User: The target is an acyl carrier protein from the Microgenomates group.

Target sequence: MNTLNQLTPQEQRIIEIISSHFGLDKENVTPASDLVDDLNLQPLELVDLTETLNQKLDINLDTAEASQWKTILDIVHSVMENGDPIKIQANQVNE

Starting nanobody, numbered sequentially along the chain: QVQLQESGGGLVQAGGSLRLSCAASGNTSSIYPMGWYRQAPGKEREFVAAISRRGATLYADSVKGRFTISRDNAKNTVYLQMNSLKPEDTAVYYCASGDREYWGQGTQVTVSS

Here is the predicted structure of the unmutated complex.
């Protein structure tokens, strides 16, 4: 089943950035995905992700937040809590 | 290929300090993120600390406030300053690079009471 319809455009963009950063198949990445058990991501990989998120979304996540992340949804919440809503809006420019 | 070489391990009394080094060589254009893991006998390898390309740091809760990761980019070297060591910190410490693609051979840290 395709679960993309449950997500806001902002959530979809965040998940796409995460999937692209790690070279993951985005069809296998959901908000409920466990970073360690489902995606084989550990804190080493996550430290670099915060910089990618900050750059692509023009936000200022504190890297220390990554120590608390267990699921993709945790990352989404951190971005949404620290993001400027204007900067997290749906992608207006394609490459 | 990247080669990682750890050094600085040893035997130290509880409450003491050690500084580990991890020097990267070979094709070092993609060595970040870099970090430290450790493995005690009979346990799984666990994360200790990481540093990003731009210098952001992340620590396991068990070492936060006692350990400090740092780097010298001119030498492609990452350091782990370990203060207030406890017997529970006894482990083989491994340097990791490139999203855990590259690992060192490990350096033993033994903290005696």
């Amino acid at each position: 089943m395709n679960t993309l319809n449950q997500l806001t455009p902002q959530e979809q963009r965040i998940i796409e950035i995460i999937s692209s950063h790690f070279g993951l198949d985005k069809e296998n990445v959901t908000p409920a995905s466990d970073l360690v058990d489902d995606l084989n991501l550990q804190p080493l990989e996550l430290v670099d992700l915060t910089e990618t998120l900050n750059q692509k979304l023009d936000i200022n996540l504190d890297t220390a937040e990554a120590s608390q992340w267990k699921t993709i949804l945790d990352i989404v919440h951190s971005v949404m809590e620290n993001g400027d809503p204007i900067k997290i809006q749906a992608n207006q420019v394609n490459e | 290929q990247v080669q990682l070489q750890e050094s600085g391990g040893g035997l130290v009394q509880a409450g003491g300090s050690l500084r580990l080094s991890c020097a990267a060589s070979g094709n070092t254009s993609s060595i970040y993120p870099m970090g430290w893991y450790r493995q005690a006998p009979g346990k799984e390898r666990e994360f200790v600390a990481a540093i990003s390309r731009r210098g952001a740091t992340l620590y396991a809760d068990s070492v936060k406030g006692r350990f400090t990761i740092s780097r010298d980019n001119a030498k492609n070297t990452v350091y782990l300053q370990m203060n207030s060591l406890k017997p529970e910190d006894t482990a083989v410490y491994y340097c990791a690079s490139g999203d855990r693609e590259y690992w060192g051979q490990g350096t033993q840290v033994t903290v005696s009471s």

Every structure and effect described here comes from computer prediction, not measurement.

The first design is D99L, in the binder's CDR3, where D99 rests against the target's E45. True or false: D99L is predicted to strengthen binding.

Advisor: False; predicted binding gets much weaker, and the binder has no reliable placement. Removing an acid beside a glutamate sounds helpful, but the contacts don't explain the loss. The starting nanobody remains the parent sequence.

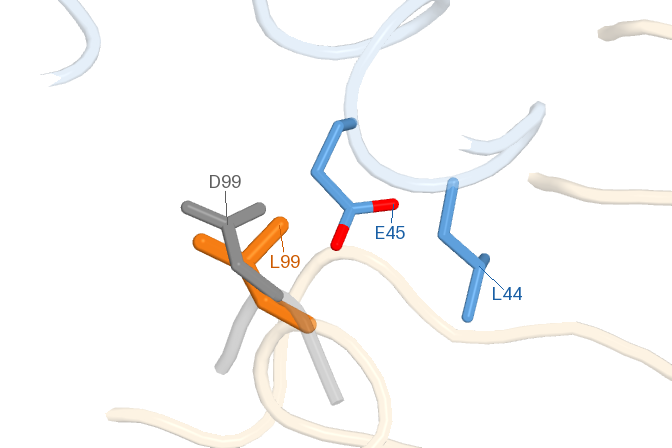
D99L near target L44 and E45, with the old side chain gray, the new one orange and target residues blue. In every panel, a dashed line is a polar contact in that particular model; a bond that most other predictions lack is treated as absent in the text.

User: Next come P33A, R54Q, A56L and G98P together. In CDR1, P33 touches target L44, V47 and D48. In CDR2, R54 touches target E51 and A56 touches target T63. CDR3's G98 has no steady partner. Does this set favour binding or disfavour it?

Advisor: Favours it, in the prediction, and all four changes enter the parent sequence. L56 spans target T50, E51 and T63, while Q54 keeps against E51 and hydrogen-bonds to it through the backbone. A33 retains only target D48, and P98 grazes L44, E45 and D48. Leucine's reach or proline's stiffness may help, but no single change can take the credit.

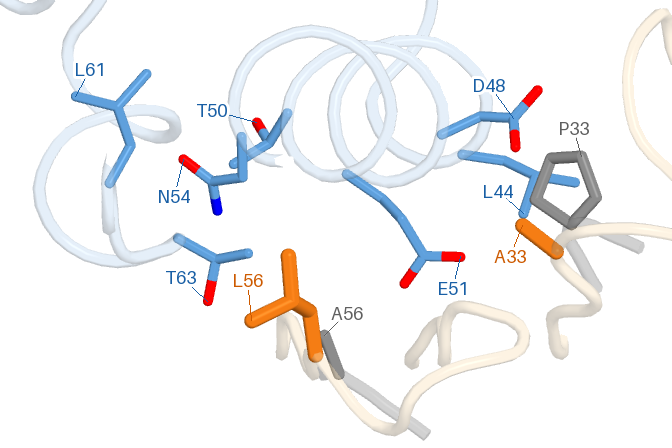
A56L and P33A with target L44, D48, T50, E51 and T63.

User: CDR2's L58 now lies against target P43, V47, T63 and S67. Would you expect L58I to loosen the binder's hold?

Advisor: Yes, the predicted hold loosens, so leucine stays. I58 loses target T63 but keeps the other three. Isoleucine branches closer to the backbone, which may fit this spot awkwardly.

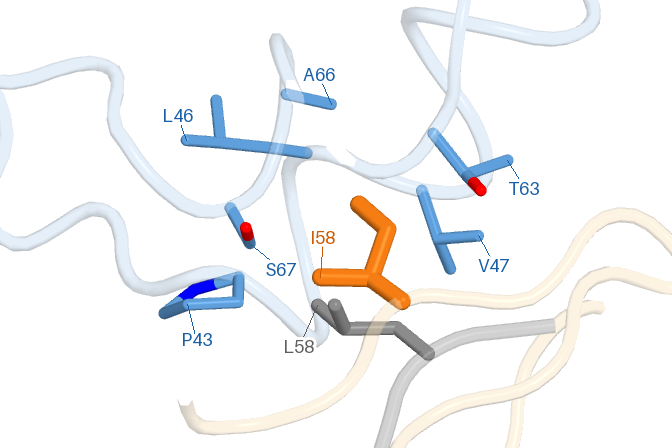
L58I beside target P43, V47, T63 and S67.

User: R100 in CDR3 forms a salt bridge with target E45. True or false: R100G strengthens binding.

Advisor: True, modelled binding improves, and the change is carried forward. G100 only brushes E45, so the salt bridge proves dispensable. Shedding a long side chain or gaining flexibility may let the loop settle better.

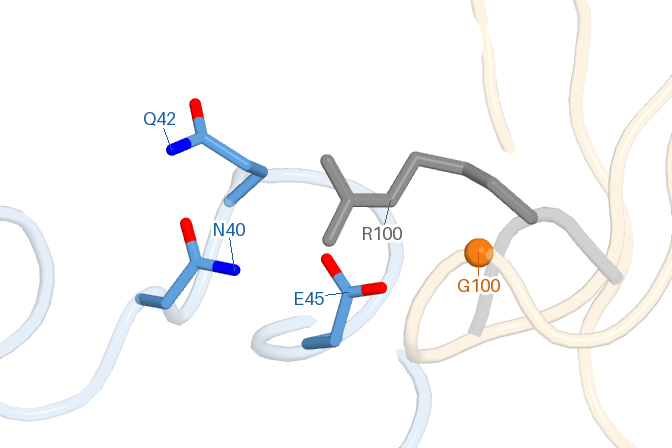
R100G near target N40, Q42 and E45.

User: The binder's L56 sits against target T50, E51 and T63. Does L56F favour binding or disfavour it?

Advisor: Disfavours it strongly in the prediction, leaving no dependable binding arrangement. Both residues are hydrophobic, but a broad, rigid ring may not fit where leucine does. The parent sequence stands.

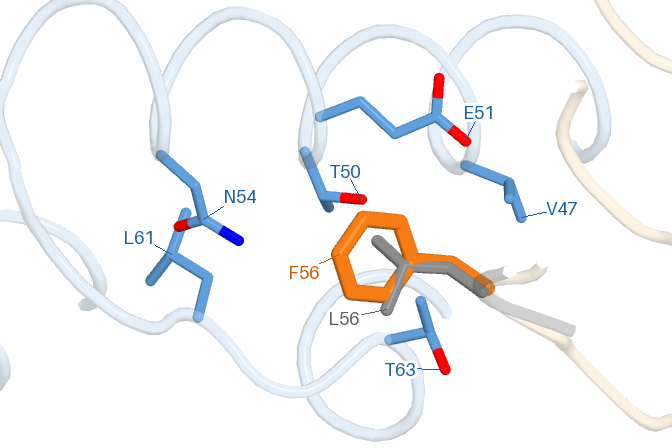
L56F among target T50, E51, N54 and T63.

User: Would you expect L56S, replacing that same leucine, to loosen the hold?

Advisor: Yes, it is predicted to loosen greatly, and serine is dropped. S56 hydrogen-bonds to target E51 and touches T63, but leaves T50. Despite some new contacts elsewhere, backbone hydrogen bonds vanish between binder R53 and target E51, and between binder T57 and target T63. Leucine's nonpolar bulk probably helps seat the whole loop.

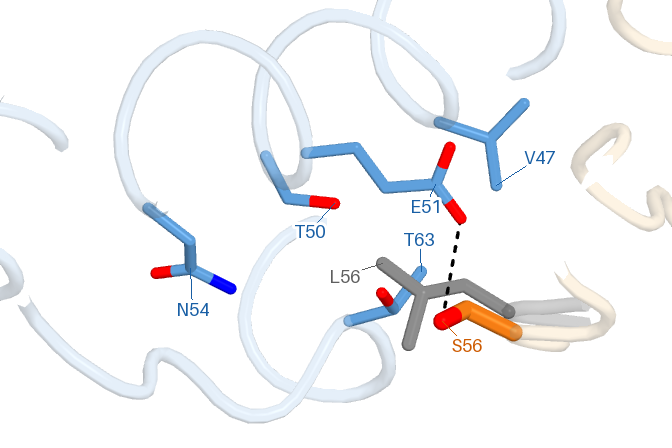
L56S among target T50, E51 and T63.

User: A50 in CDR2 nestles against target L44 and V47. True or false: A50W strengthens binding.

Advisor: False; computed binding gets far weaker, with no trustworthy fit to the target. Alanine already reaches those hydrophobic residues, so there is probably no room for tryptophan. A50 stays.

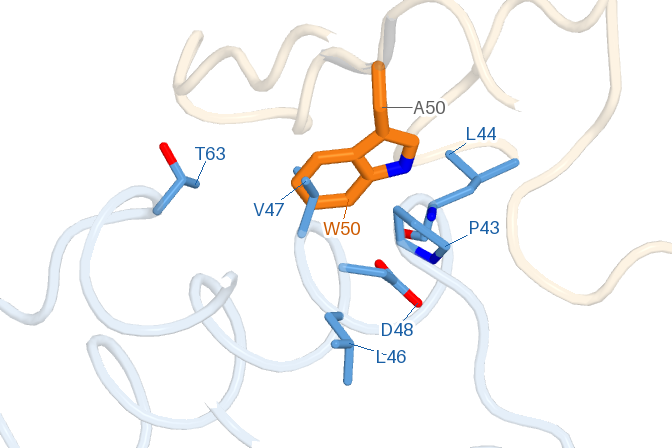
A50W, laid onto the earlier design's pose, near target P43, L44 and V47.

User: CDR2's S52 touches target E51 and hydrogen-bonds to it. Does S52V favour binding or disfavour it?

Advisor: Disfavours it heavily, by prediction, and the complex becomes uncertain. Valine has no hydroxyl to offer the glutamate, and its branches may crowd the site. Serine is kept.

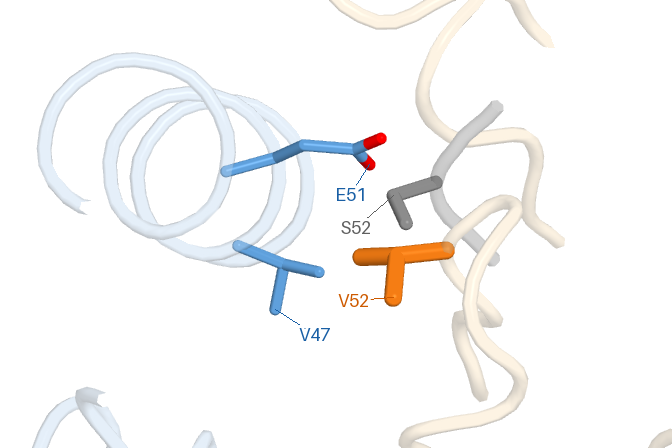
S52V beside target V47 and E51.

User: Y32 in CDR1 only grazes target D48. Would you expect Y32G to loosen the hold?

Advisor: No, the modelled hold tightens, and G32 joins the parent sequence. Glycine also makes little contact, but its neighbour A33 gains a backbone hydrogen bond to target D48. Losing the ring may let CDR1 adjust, though that explanation is tentative.

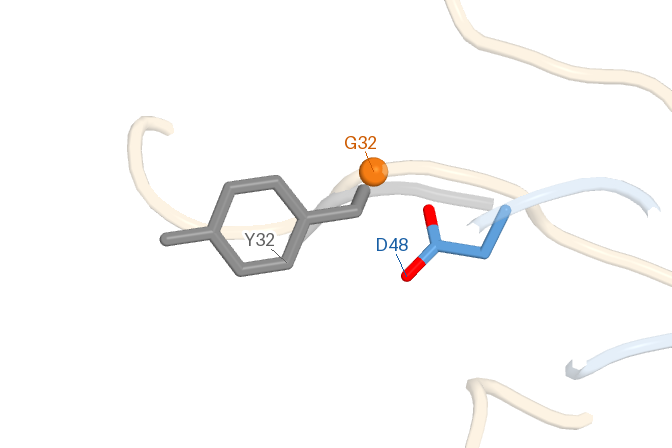
Y32G near target D48.

User: In this parent sequence, the binder's D99 makes a backbone hydrogen bond to target E45, with the two negative charges close together. True or false: D99L strengthens binding here.

Advisor: True, predicted binding improves, and L99 is adopted. It keeps the backbone bond, lies along E45 and reaches target F22, plausibly trading repulsion for hydrophobic contact. The same change fared badly in the starting nanobody, so its value depends on the surrounding sequence. The altered neighbours at 98 and 100 may matter, but neither is isolated as the cause.

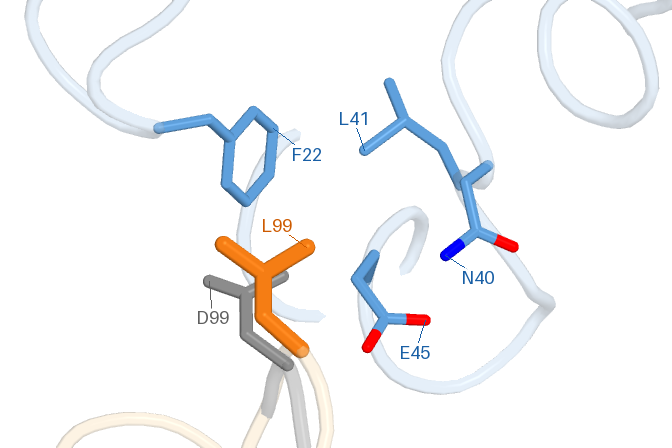
D99L beside target F22 and E45.

User: The binder's G32 makes only glancing contact with target D48. Does G32L favour binding or disfavour it?

Advisor: Neither, it seems from the prediction, so glycine stays. L32 reaches target E51, while the backbone bond from binder A33 to target D48 disappears. The two effects may cancel, or both may be minor.

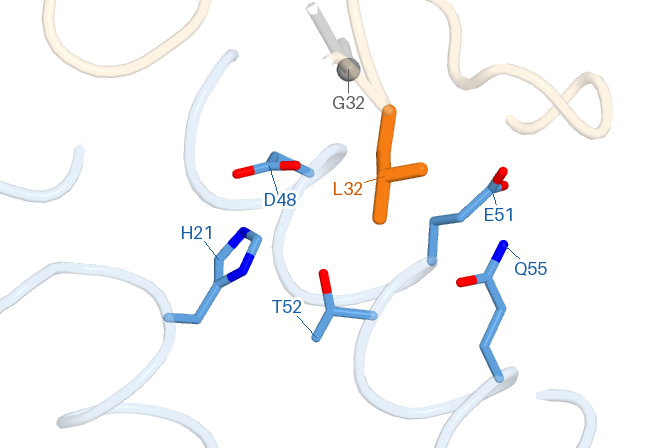
G32L near target D48 and E51.

User: Now take G35R, S52D, S97N and P98N together. CDR1's G35 and CDR3's S97 skim target L44, S52 hydrogen-bonds to target E51, and P98 rests on target D48. Would you expect these to loosen the hold?

Advisor: Yes, the computed hold loosens sharply, with no credible placement, and none is kept. D52 would put an acid beside target E51, and R35 a long charged chain beside L44. Either could hurt, but the four changes can't be separated.

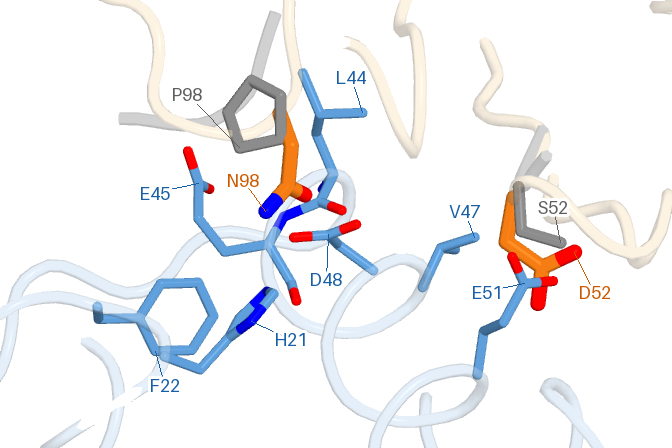
P98N and S52D, laid onto the earlier design's pose, near target E45, D48 and E51.

User: The binder's L99 touches target F22 and E45, with a backbone bond to E45. True or false: L99Y strengthens binding.

Advisor: False; modelled binding gets weaker, and leucine remains. Y99 keeps those contacts and adds hydrogen bonds to target H21 and D48, so the contacts alone don't explain it. Fitting a larger ring and stripping water from its hydroxyl may cost more than the bonds repay.

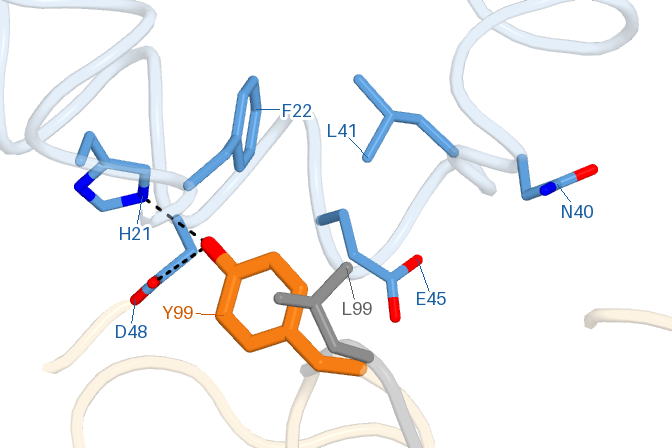
L99Y among target H21, F22, E45 and D48.

User: Binder L56 still bridges target T50, E51 and T63. Does L56H favour binding or disfavour it?

Advisor: Disfavours it by a wide predicted margin, so it is set aside. H56 merely brushes target V47 and T63. A flat, polar ring apparently cannot reproduce leucine's fit.

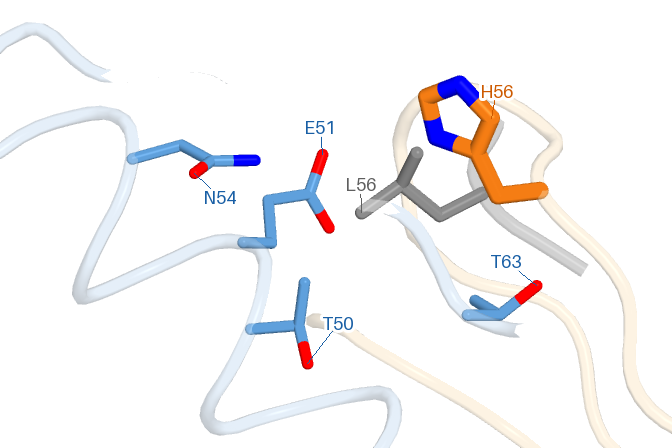
L56H near target T50, E51 and T63.

User: Binder L58 currently contacts target P43 and V47. Would you expect L58S to loosen the hold?

Advisor: No, the predicted hold is about the same, and the parent sequence keeps leucine. S58 hardly reaches either residue, so this packing seems to contribute little. Isoleucine's earlier loss may therefore reflect an awkward shape more than a missing contact.

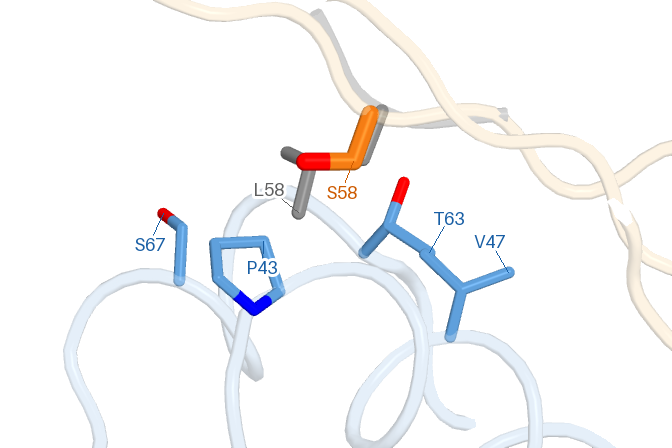
L58S near target P43 and V47.

User: A96, at the base of CDR3, just reaches target L44. True or false: A96F strengthens binding.

Advisor: False; predicted binding gets much weaker, so alanine stays. F96 does press against L44, but binder P98 loses target D48, L99 loses target F22, and R53 loses its backbone bond to target E51. The ring probably wedges the surfaces apart.

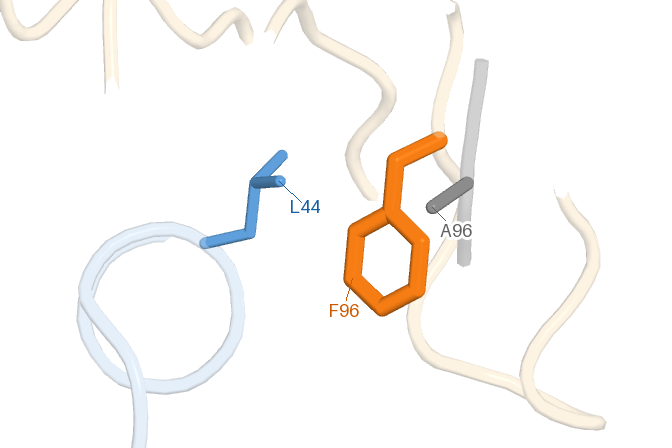
A96F beside target L44.

User: R53 in CDR2 hydrogen-bonds to target E51 through its backbone. Does R53H favour binding or disfavour it?

Advisor: Neither, going by the prediction, and R53 is retained. H53 makes the same backbone bond, which suggests arginine's charge matters little. The bond from binder A33 to target D48 is lost again without evident cost, so it may not be why Y32G helped.

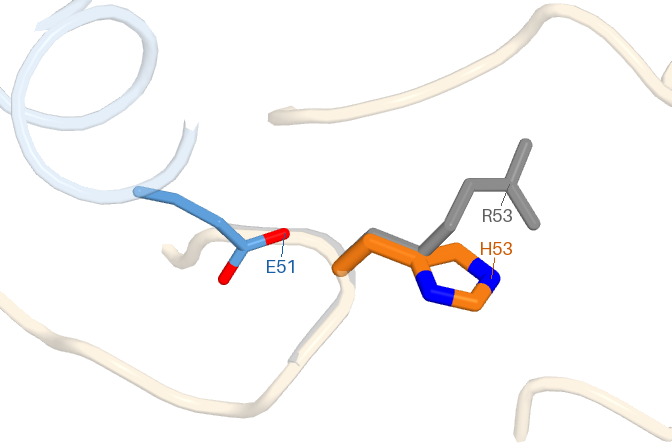
R53H beside target E51.

User: With binder L56 against target T50, E51 and T63, would you expect L56F to loosen the hold of the present parent sequence?

Advisor: Yes, the modelled hold loosens greatly here too. F56 only skims target V47, N54 and T63, giving up T50 and E51. Since serine and histidine also fare badly, the site seems to need leucine's shape as well as its nonpolar character. L56 stays.

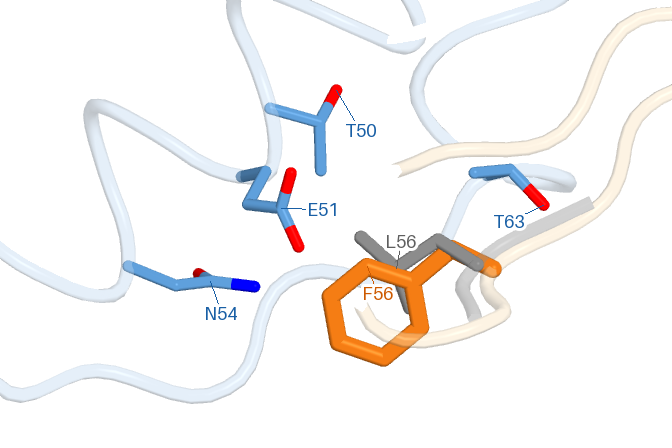
L56F near target T50, E51, N54 and T63.

User: Binder S52 still hydrogen-bonds to target E51. True or false: S52H strengthens binding.

Advisor: False; computed binding gets weaker, and serine is kept. H52 touches E51 without the hydrogen bond, and binder R53 and Q54 lose their backbone bonds to it as well. As with valine, a larger side chain probably disturbs the loop's fit around this glutamate.

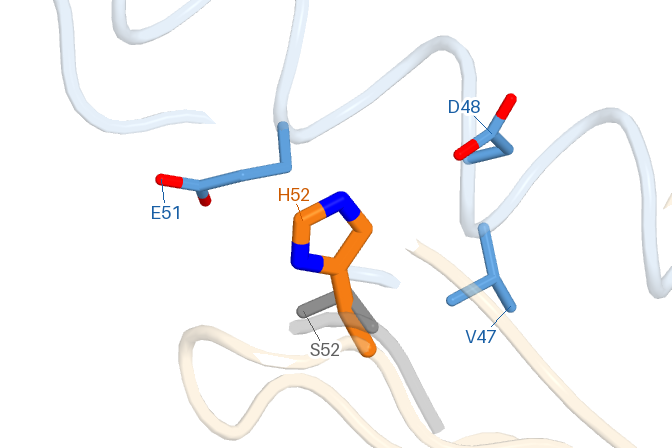
S52H near target V47, D48 and E51.

User: Which design comes out best overall?

Advisor: The one carrying Y32G, P33A, R54Q, A56L, G98P, D99L and R100G. It is predicted to bind far better than the start, with a confidently modelled interface.

Its sequence: QVQLQESGGGLVQAGGSLRLSCAASGNTSSIGAMGWYRQAPGKEREFVAAISRQGLTLYADSVKGRFTISRDNAKNTVYLQMNSLKPEDTAVYYCASPLGEYWGQGTQVTVSS

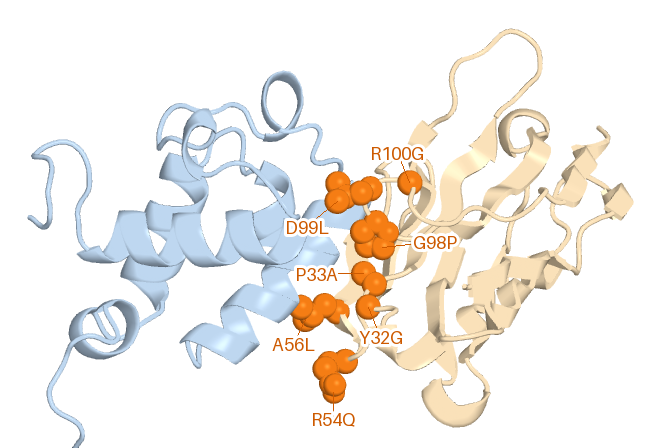
The whole final complex, with the target pale blue, the binder pale orange and side chains that differ from the start as orange spheres.

User: What does this target want from a binder?

Advisor: The predictions favour a close fit along the target helix running from P43 to E51. Its hydrophobic P43, L44 and V47 meet the binder's framework residues Y37 and F47, along with A50 and L58. Small residues suit binder positions 50 and 96, while 58 tolerates serine.

Target E51 is best met by a small hydrogen-bonding serine at binder 52 and the backbone of 53 and 54. Leucine is favoured at binder 56, across target T50, E51 and T63, with binder T57 adding a backbone bond to T63. Leucine also suits binder 99, against target F22 and E45, once the other changes are present. Binder A33 and P98 cover target D48, and glycine does well at binder 32 and 100.

The predictions argue against rings at binder 50, 52, 56, 96 and 99, valine at 52, serine at 56, isoleucine at 58, and an acid beside target E45 in the remodelled CDR3. Although this face of the target is acidic, shape and backbone hydrogen bonds appear to matter more than positive charge.